User: The target is probable soluble cytochrome b562 1 from Yersinia pestis: ASLQDDMNILIANLGIVSSSTDTKVITSSLEKMRNAALDAQKAIPPKLEGKAEDSPEIKDYRHGFDLLIEQIDKTKQWAEEGNIQEVKKSVGEVINIRNTYHSRYR

The starting design is a 92-residue minibinder: MSLEEIIDEAFRKAEEAAEEVEGDDEERFKILVNTFLVNAFFYIANNEEDIDEDYLEELEEVSREAIEERIDDEKMRETLLNKANFEIEQLR

Structure prediction before any mutation:
Amino acid sequence: ASLQDDMNILIANLGIVSSSTDTKVITSSLEKMRNAALDAQKAIPPKLEGKAEDSPEIKDYRHGFDLLIEQIDKTKQWAEEGNIQEVKKSVGEVINIRNTYHSRYR
Amino acid sequence: MSLEEIIDEAFRKAEEAAEEVEGDDEERFKILVNTFLVNAFFYIANNEEDIDEDYLEELEEVSREAIEERIDDEKMRETLLNKANFEIEQLR
């Protein structure tokens, strides 16, 4: 999938996670988000075309997705435990990660 | 969906999400803000193809009116207005 498709999947499913209390729905959406994040992590954003794979910019881009995937995994554990309160708080952490990295590589 | 419908639905979702969380007013407000931003502005960025200056002006007006109607606390209202304006600028 394209980087744009991956970002669309992330946003659509973040919406579902933010507004649902059904743990099976939440878990399914987090799985879709995780797969989209992994795919997006492999991509080269337009602003970084021509950079070496080991460049600080590419490493930083990929690290942002590492943080996002870690947060998604924590949120999935909370959803499986029925801890909706922590799931809702985690939406804020996902937004914080997006805000840190989106403006750099948008 | 119209802009008014998008913003009203985002608020409905945000208010529901905040009610589902135990905590003080500050914790519930953070949930409200996050849910609103995702379901209003991230949604618009993800789903709307023609975001021109007229659209952004209407979005600002609808958002401001909705926030002022629904958020009674002055500091919370200012916080949400500032976050909404930030997100509108990201769409520009």

How does it sit on the target?

Advisor: Mainly through helix 2. Binder Asn34, Val38 and Phe42 cover a hydrophobic patch that includes target Ile11, Leu14 and Ile95, while binder Asn39 and Asn46 hydrogen-bond to target Ser18 and Asn8. Helix 1 and the following loop touch one edge of the site, and Glu87 on binder helix 4 forms a salt bridge with target Arg98. All structures and binding effects here are computed, and none has been tested experimentally.

User: What does K13L/F42Y do to the binder?

Advisor: The predicted effect is negative, so the starting design remains the incumbent. Binder position 13, on helix 1, touches target Ser19 either way. Binder Tyr42 keeps the phenylalanine's contacts, reaches target Leu14 and hydrogen-bonds to target Arg98, so the contacts do not explain the loss.

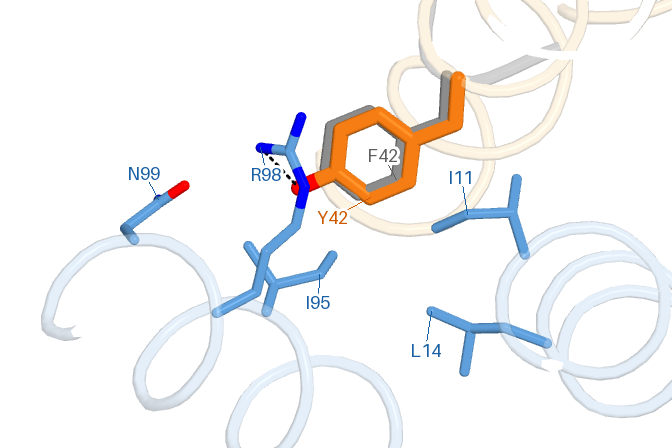
F42Y beside target Ile11, Leu14, Ile95 and Arg98, with the old side chain gray, the new one orange and target residues blue. Each close-up shows one of several predicted models, with close polar atoms joined by dashes; the text follows the consensus of the predictions, so the two can differ.

User: What about V38I/N39Y, on helix 2?

Advisor: This candidate is predicted to bind better and becomes the incumbent. Binder Ile38 retains target Leu14 and Ile95 and adds Gly15. Binder Tyr39 also lies against that glycine, and the hydrogen bond to target Ser18 passes from binder Asn39 to Thr35. Glycine leaves a hollow on a helix surface, which the larger side chains plausibly fill, though their contributions cannot be separated.

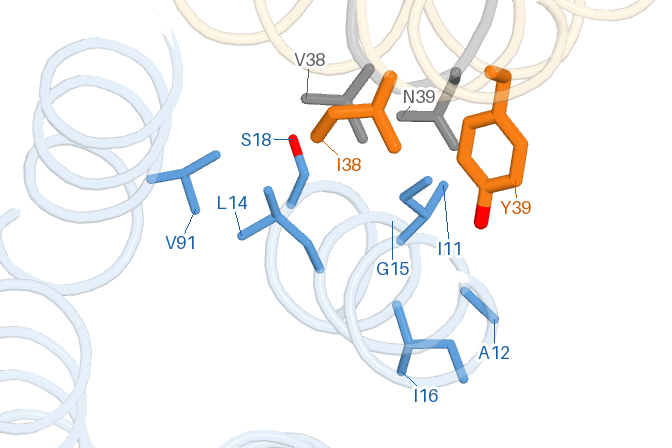
V38I/N39Y with target Leu14, Gly15 and Ser18.

User: And E27D/N46E, along the same helix?

Advisor: Predicted binding is about unchanged, and the incumbent stays. Binder position 27 only grazes target Gln85 with either acid. Binder Glu46 trades contacts with target Gln4, Asn8 and Ile11 for a hydrogen bond to His102 and a salt bridge with Arg106, possibly an even exchange.

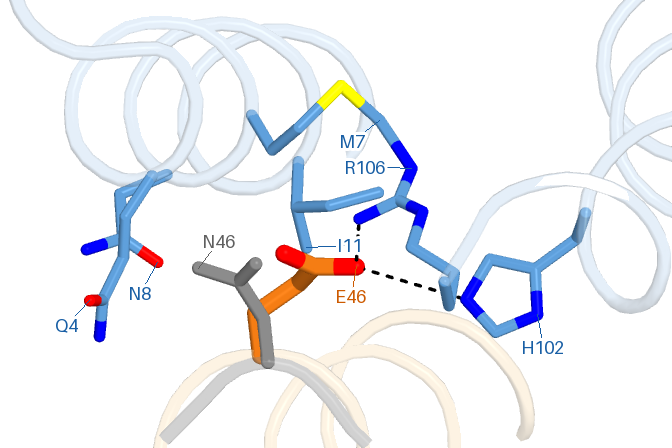
N46E among target Gln4, Asn8, His102 and Arg106.

User: How does E20N/T35N/F42E fare?

Advisor: It is predicted to bind far worse, and no reliable placement emerges. In the incumbent, binder Glu20 is peripheral, Thr35 bonds to target Ser18, and binder Phe42 rests on target Ile11, Ile95 and Arg98. Putting a charge against those isoleucines is a likely cost, but that change is not isolated.

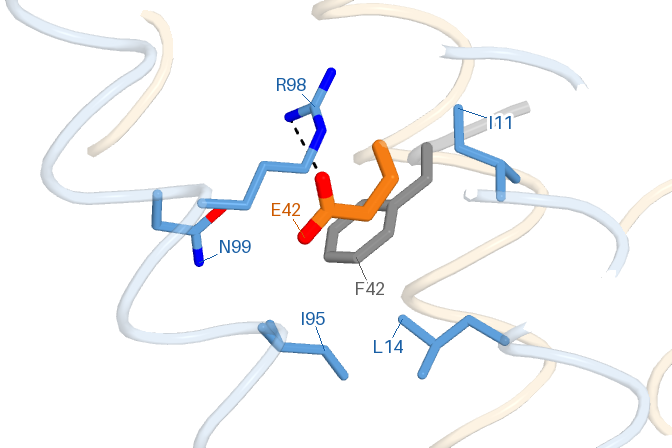
F42E with target Ile11, Ile95 and Arg98.

User: What happens with V21L/Y43G/N46E?

Advisor: The predicted effect is slightly positive, and all three changes carry forward. Binder positions 21, in the loop, and 43, on helix 2, remain marginal contacts. Binder Glu46 keeps the backbone hydrogen bond to target Gln4 and stays against Met7 and Ile11, while binder Asn47 gains hydrogen bonds to target Gln4 and Asn8. Removing the tyrosine one turn away may give that asparagine room.

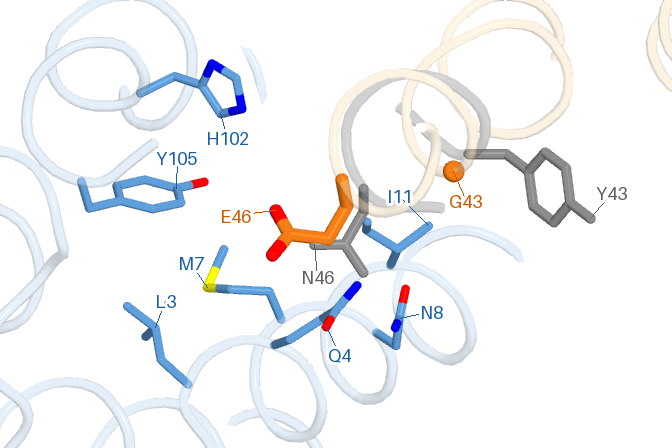
N46E and Y43G near target Gln4, Met7, Asn8 and Ile11.

User: What about L21M/G43V/N47S?

Advisor: This one is predicted to bind worse. Binder Met21 settles against target Ile84, Gln85 and Lys88, and binder Val43 only brushes target Ile11. However, binder Ser47 loses the bonds to target Gln4 and Asn8, perhaps because it is too short, and binder Glu46 leaves its previous partners for target His102.

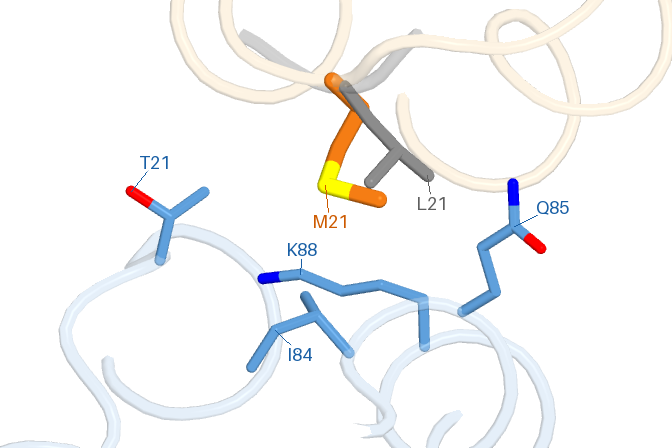
L21M beside target Ile84, Gln85 and Lys88.

User: How about A17N/T35D?

Advisor: The predicted effect is strongly negative. Binder position 17, on helix 1, still touches target Ser19, and binder Asp35 still bonds to target Ser18, but binder Ile38 and Tyr39 both come off target Gly15. Extra bulk or a partly buried charge may disturb the fit nearby.

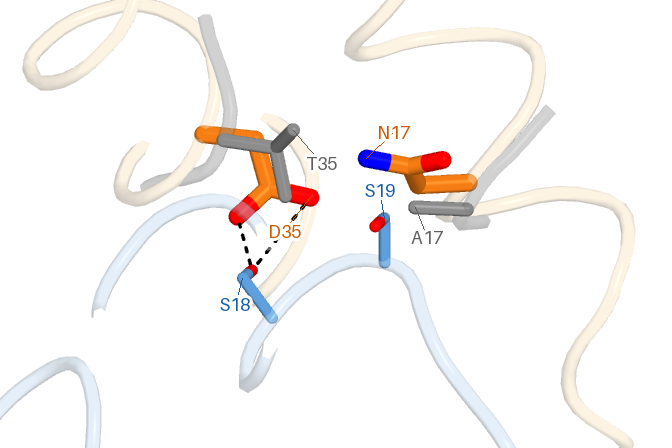
A17N/T35D with target Ser18 and Ser19.

User: What does I38V/Y39G do?

Advisor: It is predicted to bind far worse. In the incumbent, binder Tyr39 both covers target Gly15 and hydrogen-bonds to its backbone. Binder Gly39 does neither, and Val38 no longer reaches that target residue. This supports the idea that filling the hollow matters, although glycine may also weaken the binder's helix.

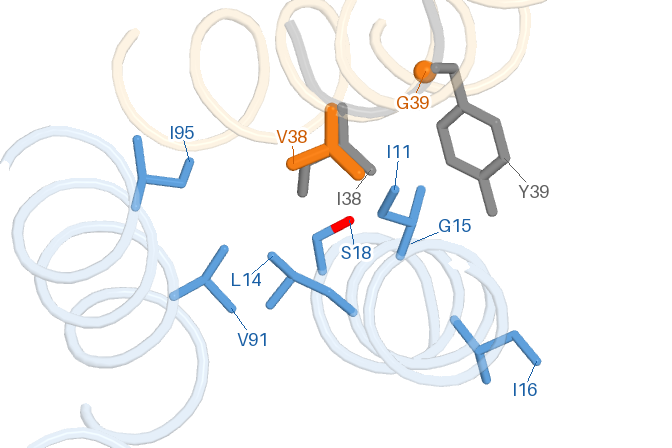
I38V/Y39G opposite target Leu14, Gly15 and Ile95.

User: And E19A/I31T?

Advisor: A slightly positive predicted effect makes this the incumbent. Binder position 19, on helix 1, has no lasting target contact before or after. On helix 2, binder Ile31 leans on target Lys88, whereas its threonine replacement only skims Lys88 and Ser18. These contacts do not account for the small gain.

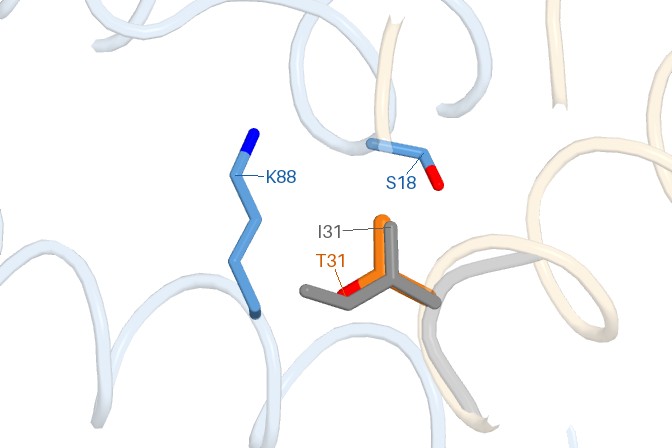
I31T near target Ser18 and Lys88.

User: What comes of A17H/F86H/E87Y?

Advisor: The candidate is predicted to bind much worse, with no dependable bound structure. The incumbent has binder Ala17 against target Ser19 and, on helix 4, binder Phe86 against target Asn99 and binder Glu87 paired with target Arg98. Crowding at the alanine's site or removal of the salt bridge could each contribute.

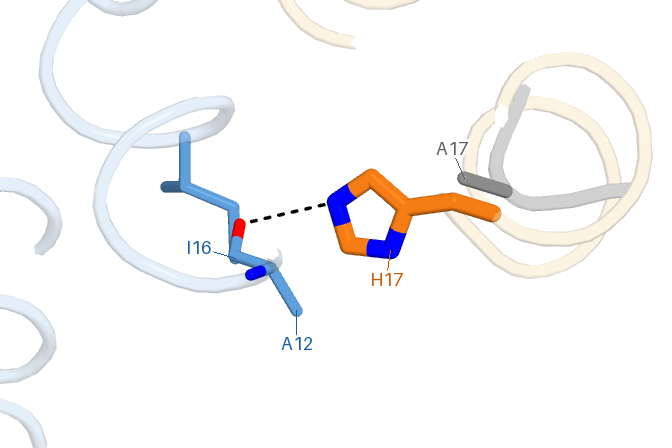
A17H with target Ala12 and Ile16, the old binder laid onto the new pose.

User: How does I38L/E46Q compare?

Advisor: Its predicted effect is large and negative. Binder Leu38 touches the same target residues as the isoleucine, though with different branching. Binder Gln46 gains a bond to target Asn8 but loses Gln4 and Met7, and binder Asn47 loses its hydrogen bonds. Even conservative changes can apparently unsettle this end of helix 2.

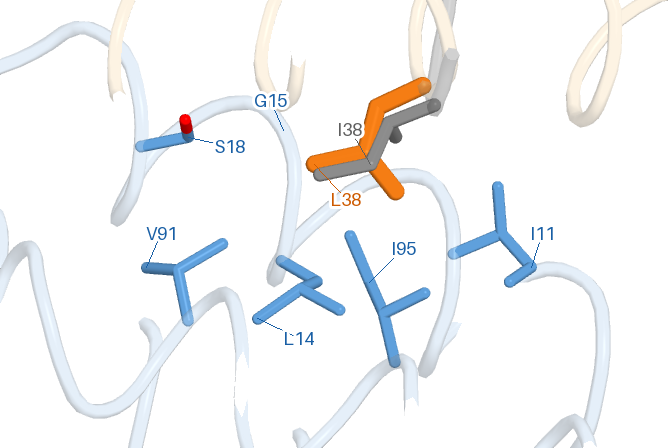
I38L among target Leu14, Gly15 and Ile95.

User: What about E22L/Y39Q?

Advisor: It is predicted to bind far worse, and its position on the target is uncertain. Binder Glu22, in the loop, hardly meets target Gln85, so losing the binder's Tyr39 ring over target Gly15 seems the likelier cause. The loop change cannot be excluded, though.

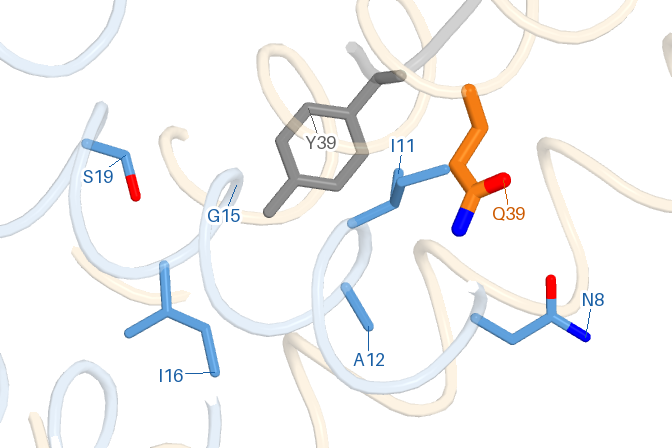
Y39Q with target Ile11, Gly15 and Ser19.

User: And I38V/Y39A?

Advisor: The predicted effect is again strongly negative. Binder Val38 keeps target Leu14 and Ile95, but neither changed residue reaches target Gly15. Alanine favors helices, so lost coverage explains both this candidate and the glycine version better than helix weakening alone does.

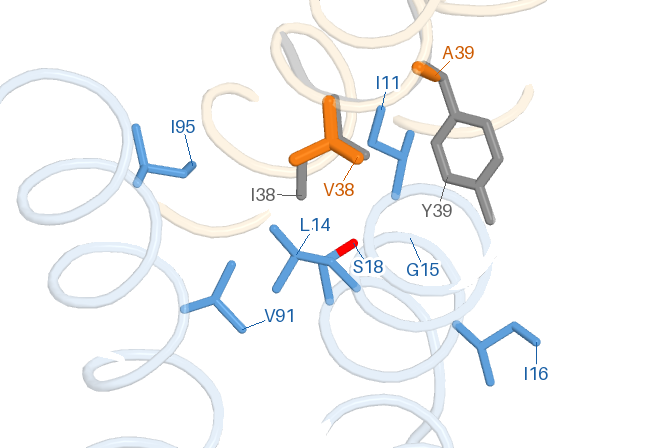
I38V/Y39A facing target Leu14, Gly15 and Ile95.

User: What happens with A17L/L21Y/Y39L?

Advisor: This candidate is predicted to bind much worse. Binder Leu17 loosens from target Ser19, while binder Tyr21 moves from target Lys88 to Ser19 and Thr21. Binder Leu39 gives up target Gly15 and merely grazes Ile11. The salt bridge to target Arg98 also disappears, suggesting that the whole binder shifts.

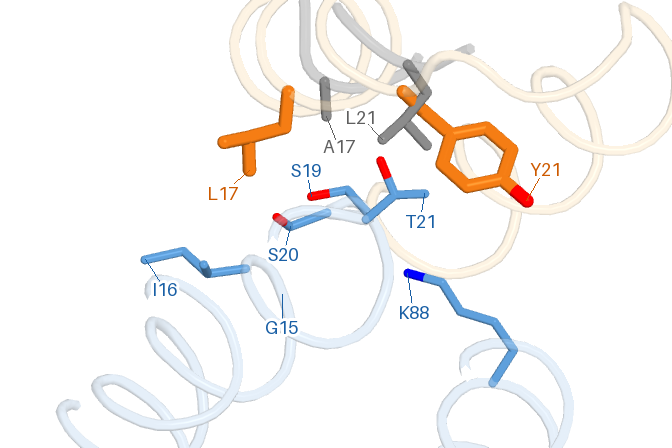
L21Y and A17L near target Gly15, Ser19 and Thr21, the old binder superimposed on the new pose.

User: How about E22K/E27L?

Advisor: The predicted effect is strongly negative, with no trustworthy pose. Both binder glutamates only brush target Gln85, so direct contacts offer little explanation. Their negative charge might complement nearby target Lys88, but that is conjecture.

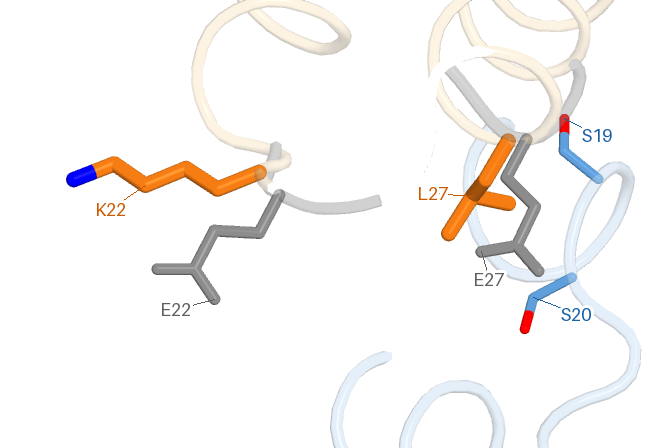
E22K/E27L with target Ser19 and Ser20, the old binder overlaid on the new pose.

User: What does N34T/N47G/E87Y do?

Advisor: It is predicted to bind far worse and cannot be placed reliably. In the incumbent, binder Asn34 lies against target Val91 and Ile95, binder Asn47 bonds to target Gln4 and Asn8, and binder Glu87 pairs with target Arg98. All are altered together, so none can be singled out.

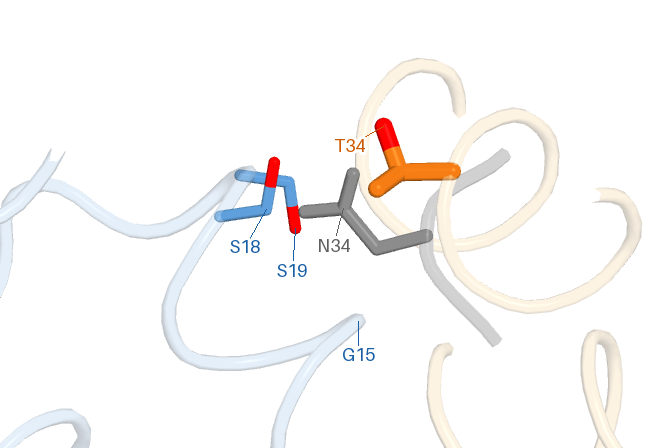
N34T near target Gly15, Ser18 and Ser19, the old binder laid onto the new pose.

User: And F42L/E46I?

Advisor: The predicted effect is negative. Binder Leu42 keeps target Ile11 and Arg98 but loses Ile95, while binder Ile46 keeps the backbone bond to target Gln4, stays against Met7 and Ile11, and adds Tyr105. Leucine may be too small to span the patch that phenylalanine covers.

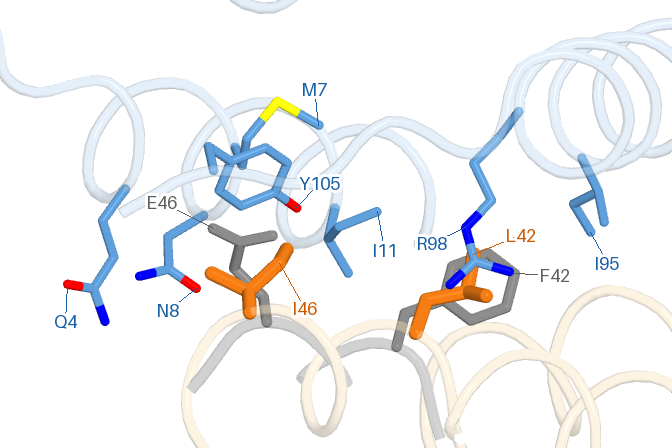
F42L/E46I with target Met7, Ile11, Ile95, Arg98 and Tyr105.

User: What about A17H/F86Q?

Advisor: It is predicted to bind far worse, without a credible pose. The changes replace the binder residues touching target Ser19 and Asn99. Binder Glu87 is retained this time, so its removal is not needed for such a drop. Crowding by histidine and loss of the phenyl ring both remain possible causes.

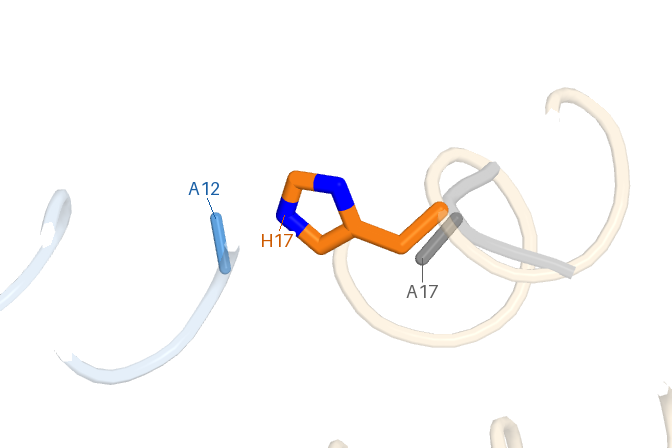
A17H beside target Ala12, the old binder superimposed on the new pose.

User: Which design comes out best overall?

Advisor: The incumbent carrying E19A/V21L/I31T/V38I/N39Y/Y43G/N46E, which is predicted to bind far better than the start and has a confidently modeled interface.

Its sequence is: MSLEEIIDEAFRKAEEAAAELEGDDEERFKTLVNTFLIYAFFGIAENEEDIDEDYLEELEEVSREAIEERIDDEKMRETLLNKANFEIEQLR

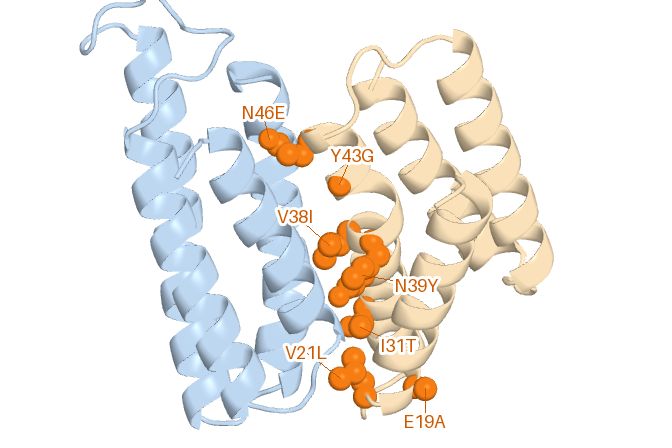
The whole final complex, with the target pale blue, the binder pale orange and side chains that differ from the start as orange spheres.

User: What does this target want from a binder?

Advisor: The predictions favor a helix that fits closely over target Gly15 and the hydrophobic patch beside it. On the binder, that means a branched isoleucine at 38, a tyrosine at 39 to cover the glycine and bond to its backbone, and a phenylalanine at 42 spanning target Ile11, Ile95 and Arg98.

Around that core, they favor a small binder Ala17 against target Ser19, a neutral binder Thr35 bonding to target Ser18, and binder Asn34 against target Val91 and Ile95. Binder Glu46 and Asn47 supply packing and hydrogen bonds around target Gln4, Met7 and Asn8. On helix 4, the binder's aromatic Phe86 meets target Asn99, and its acidic Glu87 pairs with target Arg98.

The predictions disfavor shrinking binder positions 38 and 39, replacing Phe42 or Asn47, enlarging Ala17, charging position 35, or removing the acids at 22 and 27 together. Every candidate combines changes, so these preferences for individual positions are inferences.